# Fitting a nanobody to an SRPBCC domain protein from Chitinophagaceae

The site on this SRPBCC domain-containing protein posed a mixed chemical problem. Exposed phenylalanines and an isoleucine lay among asparagines and charges of both signs, so a binder had to cover greasy surface without stranding the polar groups beside it. Every structure and binding outcome here was computed, and none was measured.

Target sequence: MIVKTIFQEVIFNKVKASTLFELYTDPIQHEAATGAAAIISGRLGEPFNLYNGFCFGENIDLKVNQLIIQSWRTDGWPEGFDDSVVVIKLIEQDENTLLYLTHANVPSALAASLHNGWHQFYWNKWKAYLQIKNSSGT

Starting nanobody: QVQLQESGGGLVQAGGSLRLSCAASAAISLSKAVGWYRQAPGKERAAAAAANSYGSAAAADSVKGRFTISRDNAKNTVYLQMNSLKPEDTAVYYCAASKPGSPGYGYWGQGTQVTVSS

Folding the sequences together gives this model.
Amino acid sequence: MIVKTIFQEVIFNKVKASTLFELYTDPIQHEAATGAAAIISGRLGEPFNLYNGFCFGENIDLKVNQLIIQSWRTDGWPEGFDDSVVVIKLIEQDENTLLYLTHANVPSALAASLHNGWHQFYWNKWKAYLQIKNSSGT
Amino acid sequence: QVQLQESGGGLVQAGGSLRLSCAASAAISLSKAVGWYRQAPGKERAAAAAANSYGSAAAADSVKGRFTISRDNAKNTVYLQMNSLKPEDTAVYYCAASKPGSPGYGYWGQGTQVTVSS
Repeated sequence: MIVKTIFQEVIFNKVKASTLFELYTDPIQHEAATGAAAIISGRLGEPFNLYNGFCFGENIDLKVNQLIIQSWRTDGWPEGFDDSVVVIKLIEQDENTLLYLTHANVPSALAASLHNGWHQFYWNKWKAYLQIKNSSGT
Repeated sequence: QVQLQESGGGLVQAGGSLRLSCAASAAISLSKAVGWYRQAPGKERAAAAAANSYGSAAAADSVKGRFTISRDNAKNTVYLQMNSLKPEDTAVYYCAASKPGSPGYGYWGQGTQVTVSS
């Protein structure tokens, strides 16, 4: 059983950590930003189901506006592999927010696609969504 | 291809119960991720309840404690038990199931109307 860890650092210019935290943990905002249905909350131990059921797991730990830790797997997860672990850490730097992603215990066969998927389905979607909101003066 | 078929919708008084069924064709496995979604008048479609492939279930906050997703593998059917229904639960309810090799749900039903009167 070969596993890999995905590491990403993403800067969100002129975005508060609370904004990103809510984009992930508020199901209405999650769907608005990604275009995909979500069941999720900011509560410990609760299961989530994201991207129309593509990925799911449970909240392991949460620190408001700072940290999200989840057990995590996709539909079609390779047999015999344990759940992966997703860690999202948010650090405000002046008016910007730095997002650190650590996605550990990923089956090696999925690592490249999931690495690209975080950018394609989350960070790029979030940046486009937030750019539209800022353009409308709100 | 008709792959998922919902039934059990209808008109019910507030406080009542309904059980929705979603029968899958033999070609579709319901042992993977499944879910129930709803679209109320004038609102976007939202997830109501979902179950993952390893047995955990999730429900939206608005229905938590009232709606329960379950499945019967022998009948290749997934259910939504809806208790203590409220007028705000009025919506078209859709079942969805994962499709191998697809991100998210690849199979969707046609929907069944649930109307809750006060």

Numbering runs sequentially along each chain rather than by an antibody scheme. Each trial altered the working design, meaning the best binder up to that point.

## Trial 1: Asn52→Tyr

The binder's Asn52, in CDR2, rested against the target's Phe56. With Asn52→Tyr, predicted affinity fell, and the starting sequence was kept. The variant could not be placed reliably on the target. A phenol ring may have been too big for the space, though without a trustworthy complex that remained a guess.

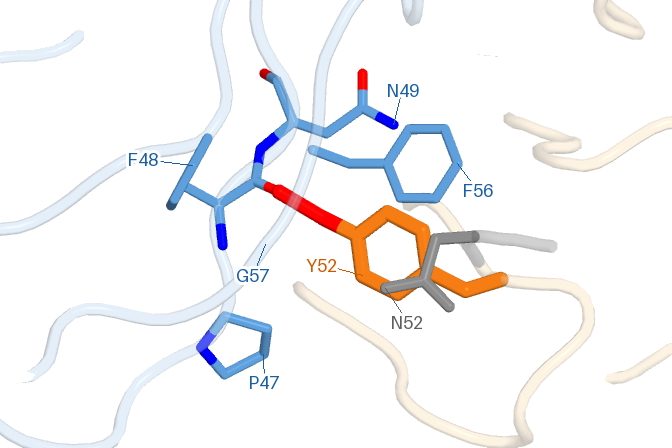
Asn52→Tyr near the target's Phe48, Asn49 and Phe56, with the old side chain gray, the new one orange and target residues blue. Throughout, dashed lines are the polar contacts of just the one model drawn; the description keeps to bonds found in a majority of the models.

## Trial 2: Ala59→Tyr

Ala59 of CDR2 only grazed the target's Ile39. Against the working design, the Ala59→Tyr variant was predicted to bind better, and it was carried forward.

Tyrosine still only grazed Ile39, so the effect was probably indirect. The binder's Ala33 now met target Gly53, while its Ser53 and Tyr54 hydrogen-bonded to target Asp75 and the Trp77 backbone, respectively. Binder Glu44 was no longer close to the similarly charged target Glu31, although binder Ser98 lost its hydrogen bond to Asp75.

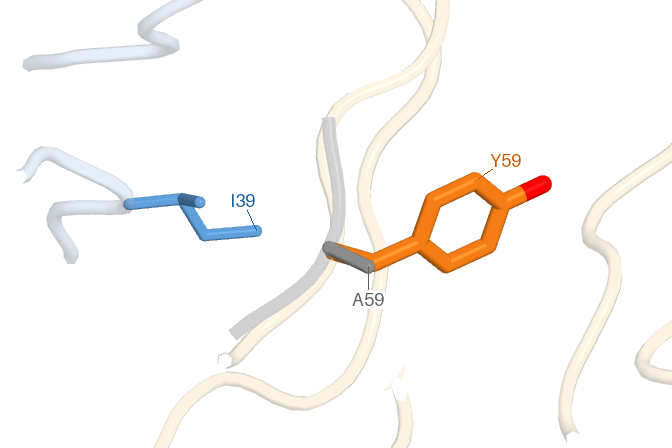
Ala59→Tyr beside the target's Ile39.

## Trial 3: Ser53→Thr/Tyr54→Arg

In CDR2, Ser53 hydrogen-bonded to the target's Asp75, while Tyr54 lay against target Phe56 and Arg73 and bonded to the Trp77 backbone. The double variant was modelled as associating more readily, and it became the working design.

Arg54 kept the packing and formed a salt bridge with target Asp83, despite sitting near the positive Arg73. Thr53 only brushed Phe56 and Asp75, and binder Ser98 regained its bond to Asp75. The salt bridge was a plausible source of the gain, but neither substitution was tested alone.

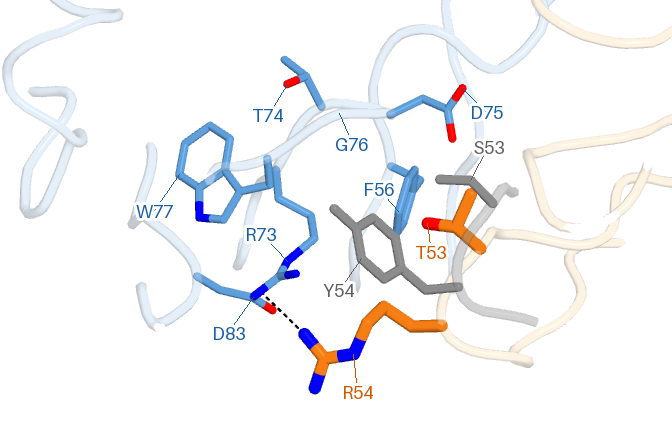
Ser53→Thr/Tyr54→Arg with the target's Phe56, Arg73, Asp75, Trp77 and Asp83.

## Trial 4: Ala57→Ser/Tyr59→Arg

These CDR2 residues made only glancing contact, Ala57 with target Pro47 and Tyr59 with target Ile39. With Ala57→Ser/Tyr59→Arg, computed affinity dropped, and the pair was discarded. Both replacements stayed just as peripheral, and binder Thr53 settled against target Phe56. The contacts did not explain the loss.

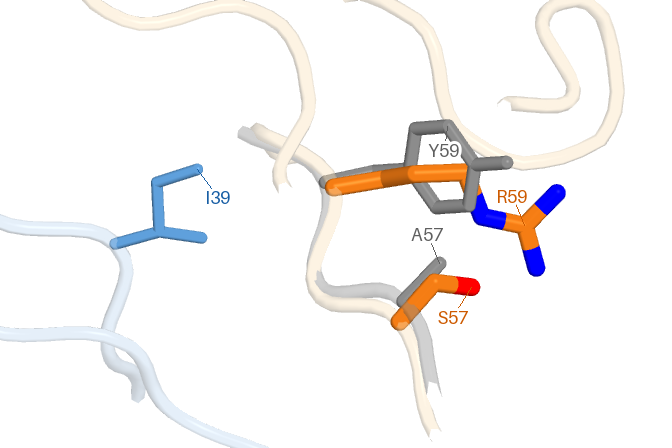
Ala57→Ser/Tyr59→Arg near the target's Ile39.

## Trial 5: Asn52→Val

The binder's Asn52 still leaned on target Phe56. Compared with the working design, the Asn52→Val variant was predicted to bind far worse, so asparagine stayed. Valine kept the Phe56 contact, but the bond from binder Ser98 to target Asp75 disappeared. Touching the ring was evidently not enough, and a branched, nonpolar side chain may have suited these partly polar surroundings poorly.

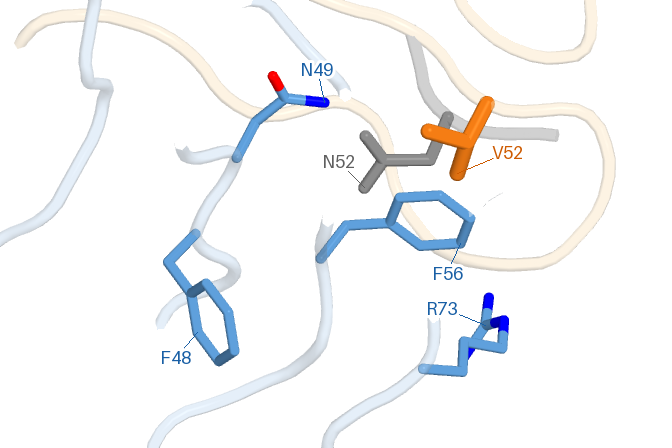
Asn52→Val among the target's Phe48, Asn49, Phe56 and Arg73.

## Trial 6: Tyr105→Glu

Tyr105 of CDR3 had originally lain against the target's Asn52 and Gly53, but by now it only skimmed that asparagine. The Tyr105→Glu variant associated far more readily in the model and was adopted.

Glutamate had no lasting contact with the target. Instead, the backbone of neighbouring binder Gly104 gained a hydrogen bond to target Asn52. Exchanging a bulky ring for a side chain comfortable in water may have let the loop sit better.

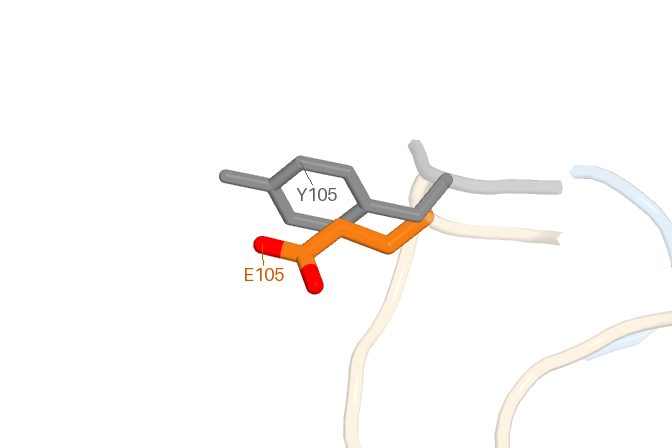
Tyr105→Glu, with no target residue close enough to be drawn.

## Trial 7: Ala33→His/Ala58→Trp

Ala33 of CDR1 sat against target Gly53, and Ala58 of CDR2 nestled among target Ile39, Pro47 and Phe48. With Ala33→His/Ala58→Trp, predicted affinity fell sharply, and both alanines were retained. No dependable complex emerged. Crowding was a likely cause, since rings had replaced closely packed methyl groups, but either substitution could have been responsible.

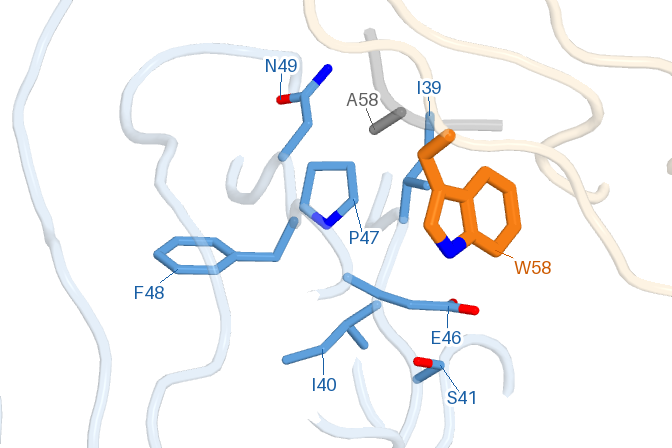
Ala58→Trp near the target's Ile39, Pro47, Phe48 and Asn49.

## Trial 8: Ala50→Gly

Ala50 of CDR2 lay against the target's Asn49. The Ala50→Gly variant's predicted binding was judged worse than the working design's, and it was dropped. Glycine made only faint contact with target Ile39 and Asn49, although binder Arg54 regained packing against target Phe56. Removing the methyl probably left a gap and loosened the backbone.

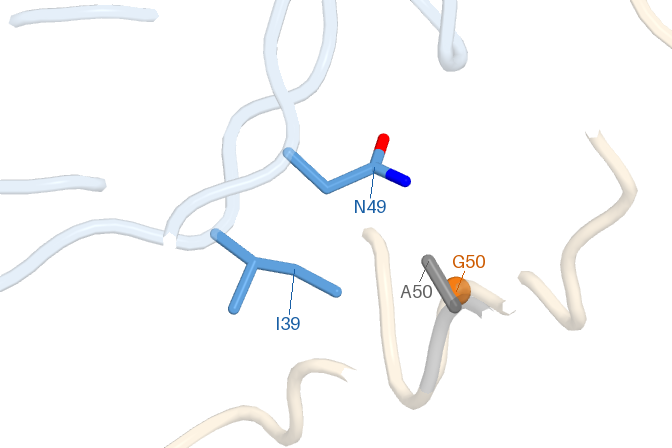
Ala50→Gly beside the target's Ile39 and Asn49.

## Trial 9: Ala58→Asn

The methyl of binder Ala58 touched target Ile39, Pro47 and Phe48. The Ala58→Asn variant was modelled as associating far less readily and was set aside.

Asparagine kept Ile39 and hydrogen-bonded to target Asn49, but gave up Pro47 and Phe48. Binder Ala50 also lost Asn49, and binder Gly104 lost its bond to target Asn52, while binder Arg54 picked up target Phe56. The new hydrogen bond apparently could not pay for disturbing a snug nonpolar fit.

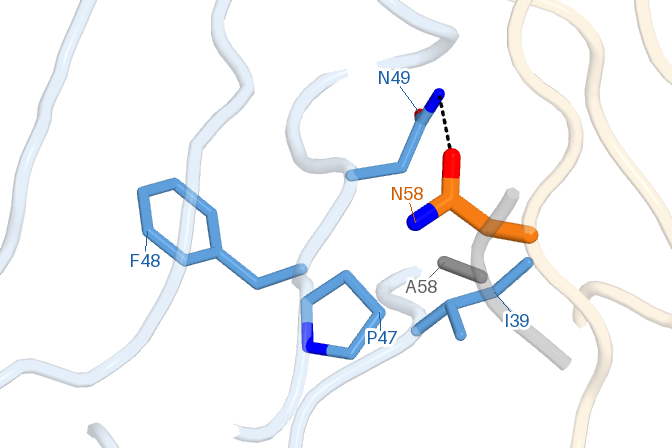
Ala58→Asn with the target's Ile39, Pro47, Phe48 and Asn49.

## Trial 10: Asn52→Ala

By this stage, binder Asn52 hydrogen-bonded to target Asn49 as well as touching Phe56. With Asn52→Ala, computed affinity declined, so the working design stood. Alanine preserved the ring contact but could not form the side-chain bond. Together with the tyrosine and valine results, this suggested that the position called for a compact amide.

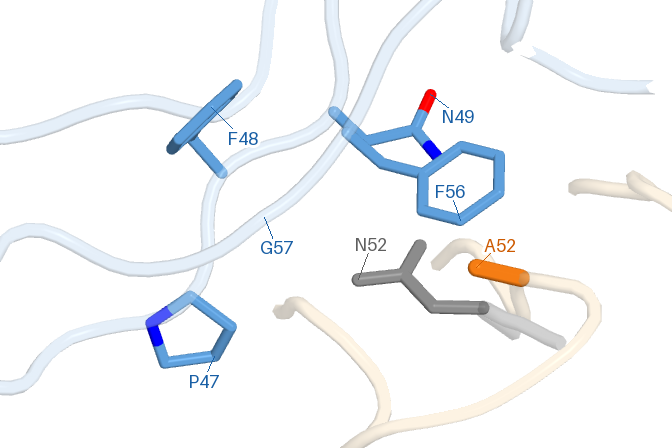
Asn52→Ala near the target's Phe48, Asn49 and Phe56.

## Trial 11: Ala57→Val/Ala58→Val

Binder Ala57 brushed target Pro47, while Ala58 fitted against target Ile39, Pro47 and Phe48. The double valine variant was predicted to bind worse than the working design and was not kept. Val57 remained marginal, and Val58 held the old contacts and added target Asn49. Extra bulk may have strained the fit at position 58, though Val57 could also have contributed.

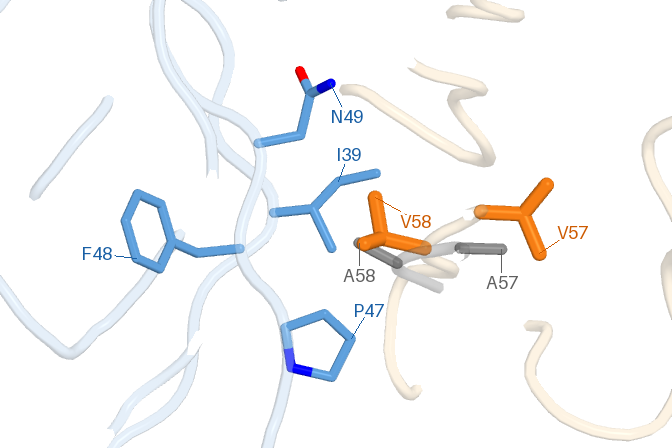
Ala57→Val/Ala58→Val with the target's Ile39, Pro47, Phe48 and Asn49.

## Trial 12: Lys99→His/Gly104→Glu

In CDR3, Lys99 had no persistent target contact, and the Gly104 backbone bonded to target Asn52. The variant was modelled as associating about as readily as the working design, which stayed in place. His99 grazed target Phe54. Glu104 lay against target Phe121 and formed a salt bridge with target Lys125, but the backbone bond was gone. These changes may have roughly cancelled.

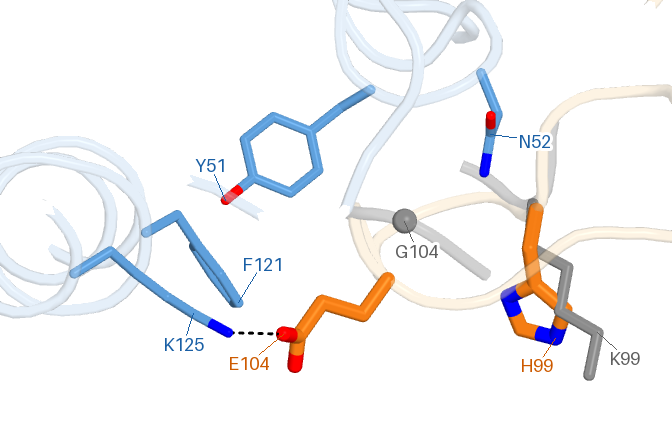
Lys99→His/Gly104→Glu near the target's Tyr51, Asn52, Phe121 and Lys125.

## Trial 13: Gly106→Ala

Gly106 of CDR3 had no regular contact with the target. With Gly106→Ala, predicted affinity rose, and the substitution was carried forward. Alanine only skimmed target Asn52, which seemed too little to explain the gain. Because it allows fewer backbone conformations than glycine, it may have steadied the loop.

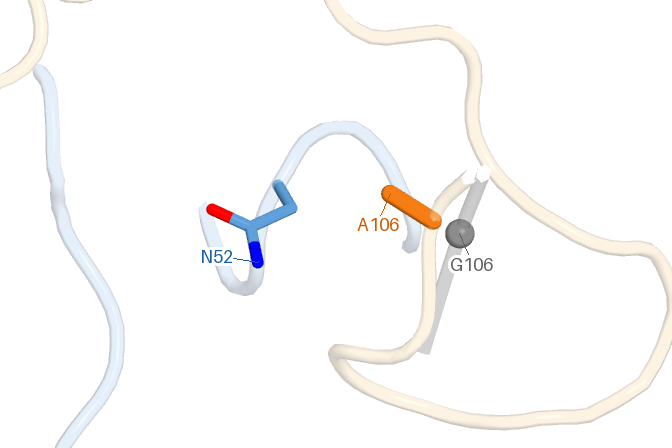
Gly106→Ala beside the target's Asn52.

## Trial 14: Ala33→Leu/Ser98→Trp

Binder Ala33 now touched target Gly53 and Phe56, with its backbone bonded to target Asp75. Ser98 of CDR3 also touched Gly53 and bonded to Asp75. The variant's predicted binding was judged far worse than the working design's, and it was discarded. No credible binding arrangement was found. Two enlarged side chains probably overfilled the space around Gly53, although their effects could not be separated.

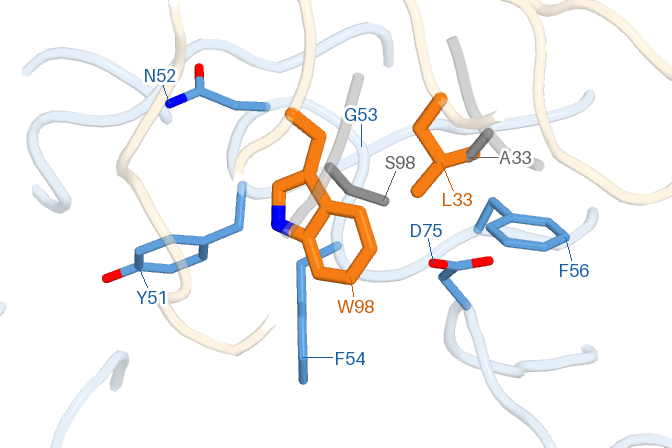
Ala33→Leu/Ser98→Trp around the target's Gly53, Phe54, Phe56 and Asp75.

## Trial 15: Ser98→Asn

Binder Ser98 sat against target Gly53 and hydrogen-bonded to target Asp75. The Ser98→Asn variant associated about equally readily in the model, so serine remained. Asparagine preserved both interactions and also packed against Asp75, suggesting room for a modestly larger polar group but no reward for it.

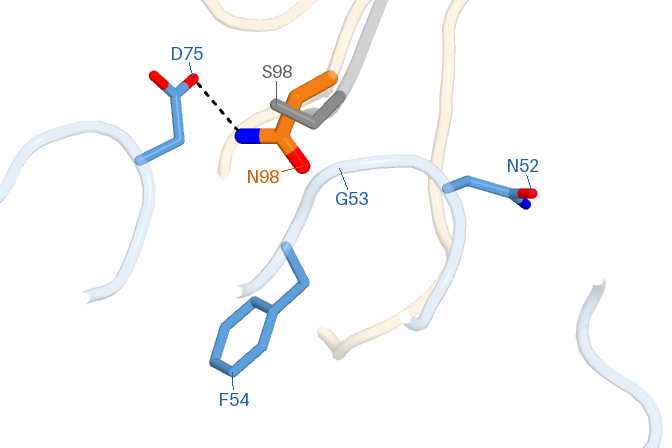
Ser98→Asn near the target's Gly53 and Asp75.

## Trial 16: Ser98→Asp

The starting point was again binder Ser98, touching target Gly53 and bonded to Asp75. With Ser98→Asp, predicted affinity stayed about where it was, and the working design was unchanged. Aspartate packed against both residues but lost the hydrogen bond and put like charges close together. The contacts did not explain this tolerance, which implied that the bond was dispensable.

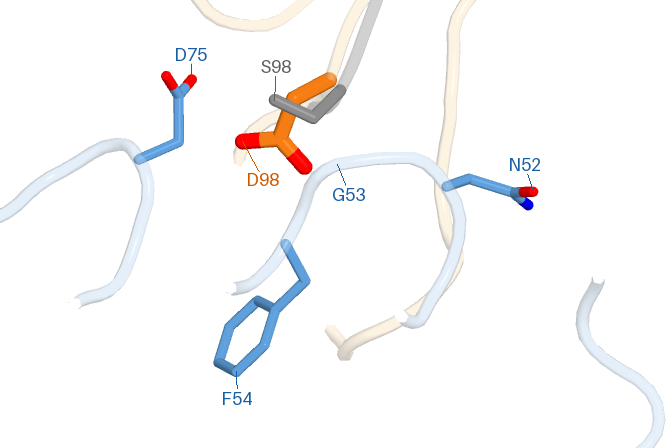
Ser98→Asp near the target's Gly53 and Asp75.

## Trial 17: Ala50→Ile

Binder Ala50 rested on target Asn49. The Ala50→Ile variant's predicted binding was judged equivalent to the working design's, so alanine stayed. Isoleucine reached target Ile39 as well as Asn49, and binder Arg54 met target Phe56. However, binder Ala33 and Thr53 left Phe56, and binder Asn52 lost its bond to Asn49. The added packing seemed to be offset by these losses.

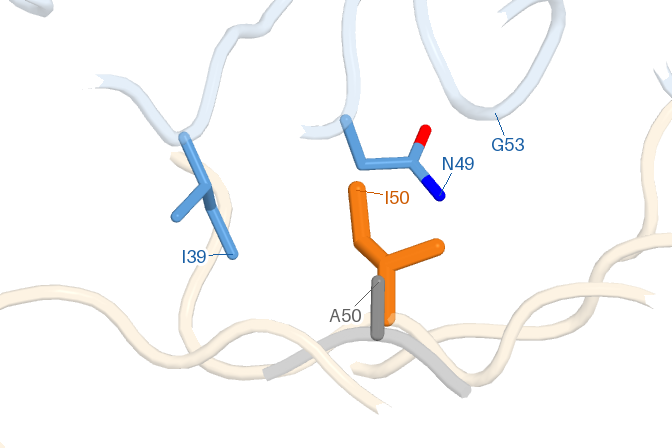
Ala50→Ile with the target's Ile39, Asn49 and Gly53.

## The resulting design

The best design carried Ser53→Thr/Tyr54→Arg/Ala59→Tyr/Tyr105→Glu/Gly106→Ala. It was predicted to bind far better than the starting nanobody, with a confidently modelled interface.

Final sequence: QVQLQESGGGLVQAGGSLRLSCAASAAISLSKAVGWYRQAPGKERAAAAAANTRGSAAYADSVKGRFTISRDNAKNTVYLQMNSLKPEDTAVYYCAASKPGSPGEAYWGQGTQVTVSS

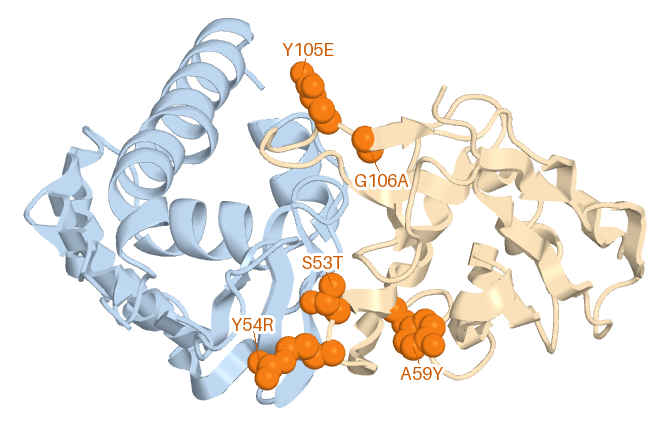
The whole final complex, with the target pale blue, the binder pale orange and side chains that differ from the start as orange spheres.

## What this target wants from a binder

The predictions favored a close fit in CDR2. Binder position 52 preferred asparagine, which touched target Phe56 and bonded to target Asn49 and the Phe48 backbone. Position 58 preferred alanine against target Ile39, Pro47 and Phe48, while position 50 accepted alanine or isoleucine beside Asn49. Thr53 on Phe56 and Arg54 reaching target Asp83 were favored as a pair.

Around target Gly53 and Asp75, the models supported alanine at binder position 33 and a small polar residue at 98. Binder Pro103 covered target Phe54 and Phe121, and framework Asp61 and Lys64 paired with target Arg43 and Glu46, though none of these was varied. Tyr59, Glu105 and Ala106 improved predicted binding with little direct contact, perhaps by shaping or positioning the loops.

The predictions argued against replacing binder Asn52, putting glycine at 50 or asparagine at 58, and adding bulk at 33 together with 58 or 98. A new hydrogen bond or salt bridge was no guarantee of better predicted binding when it displaced contacts that already fitted.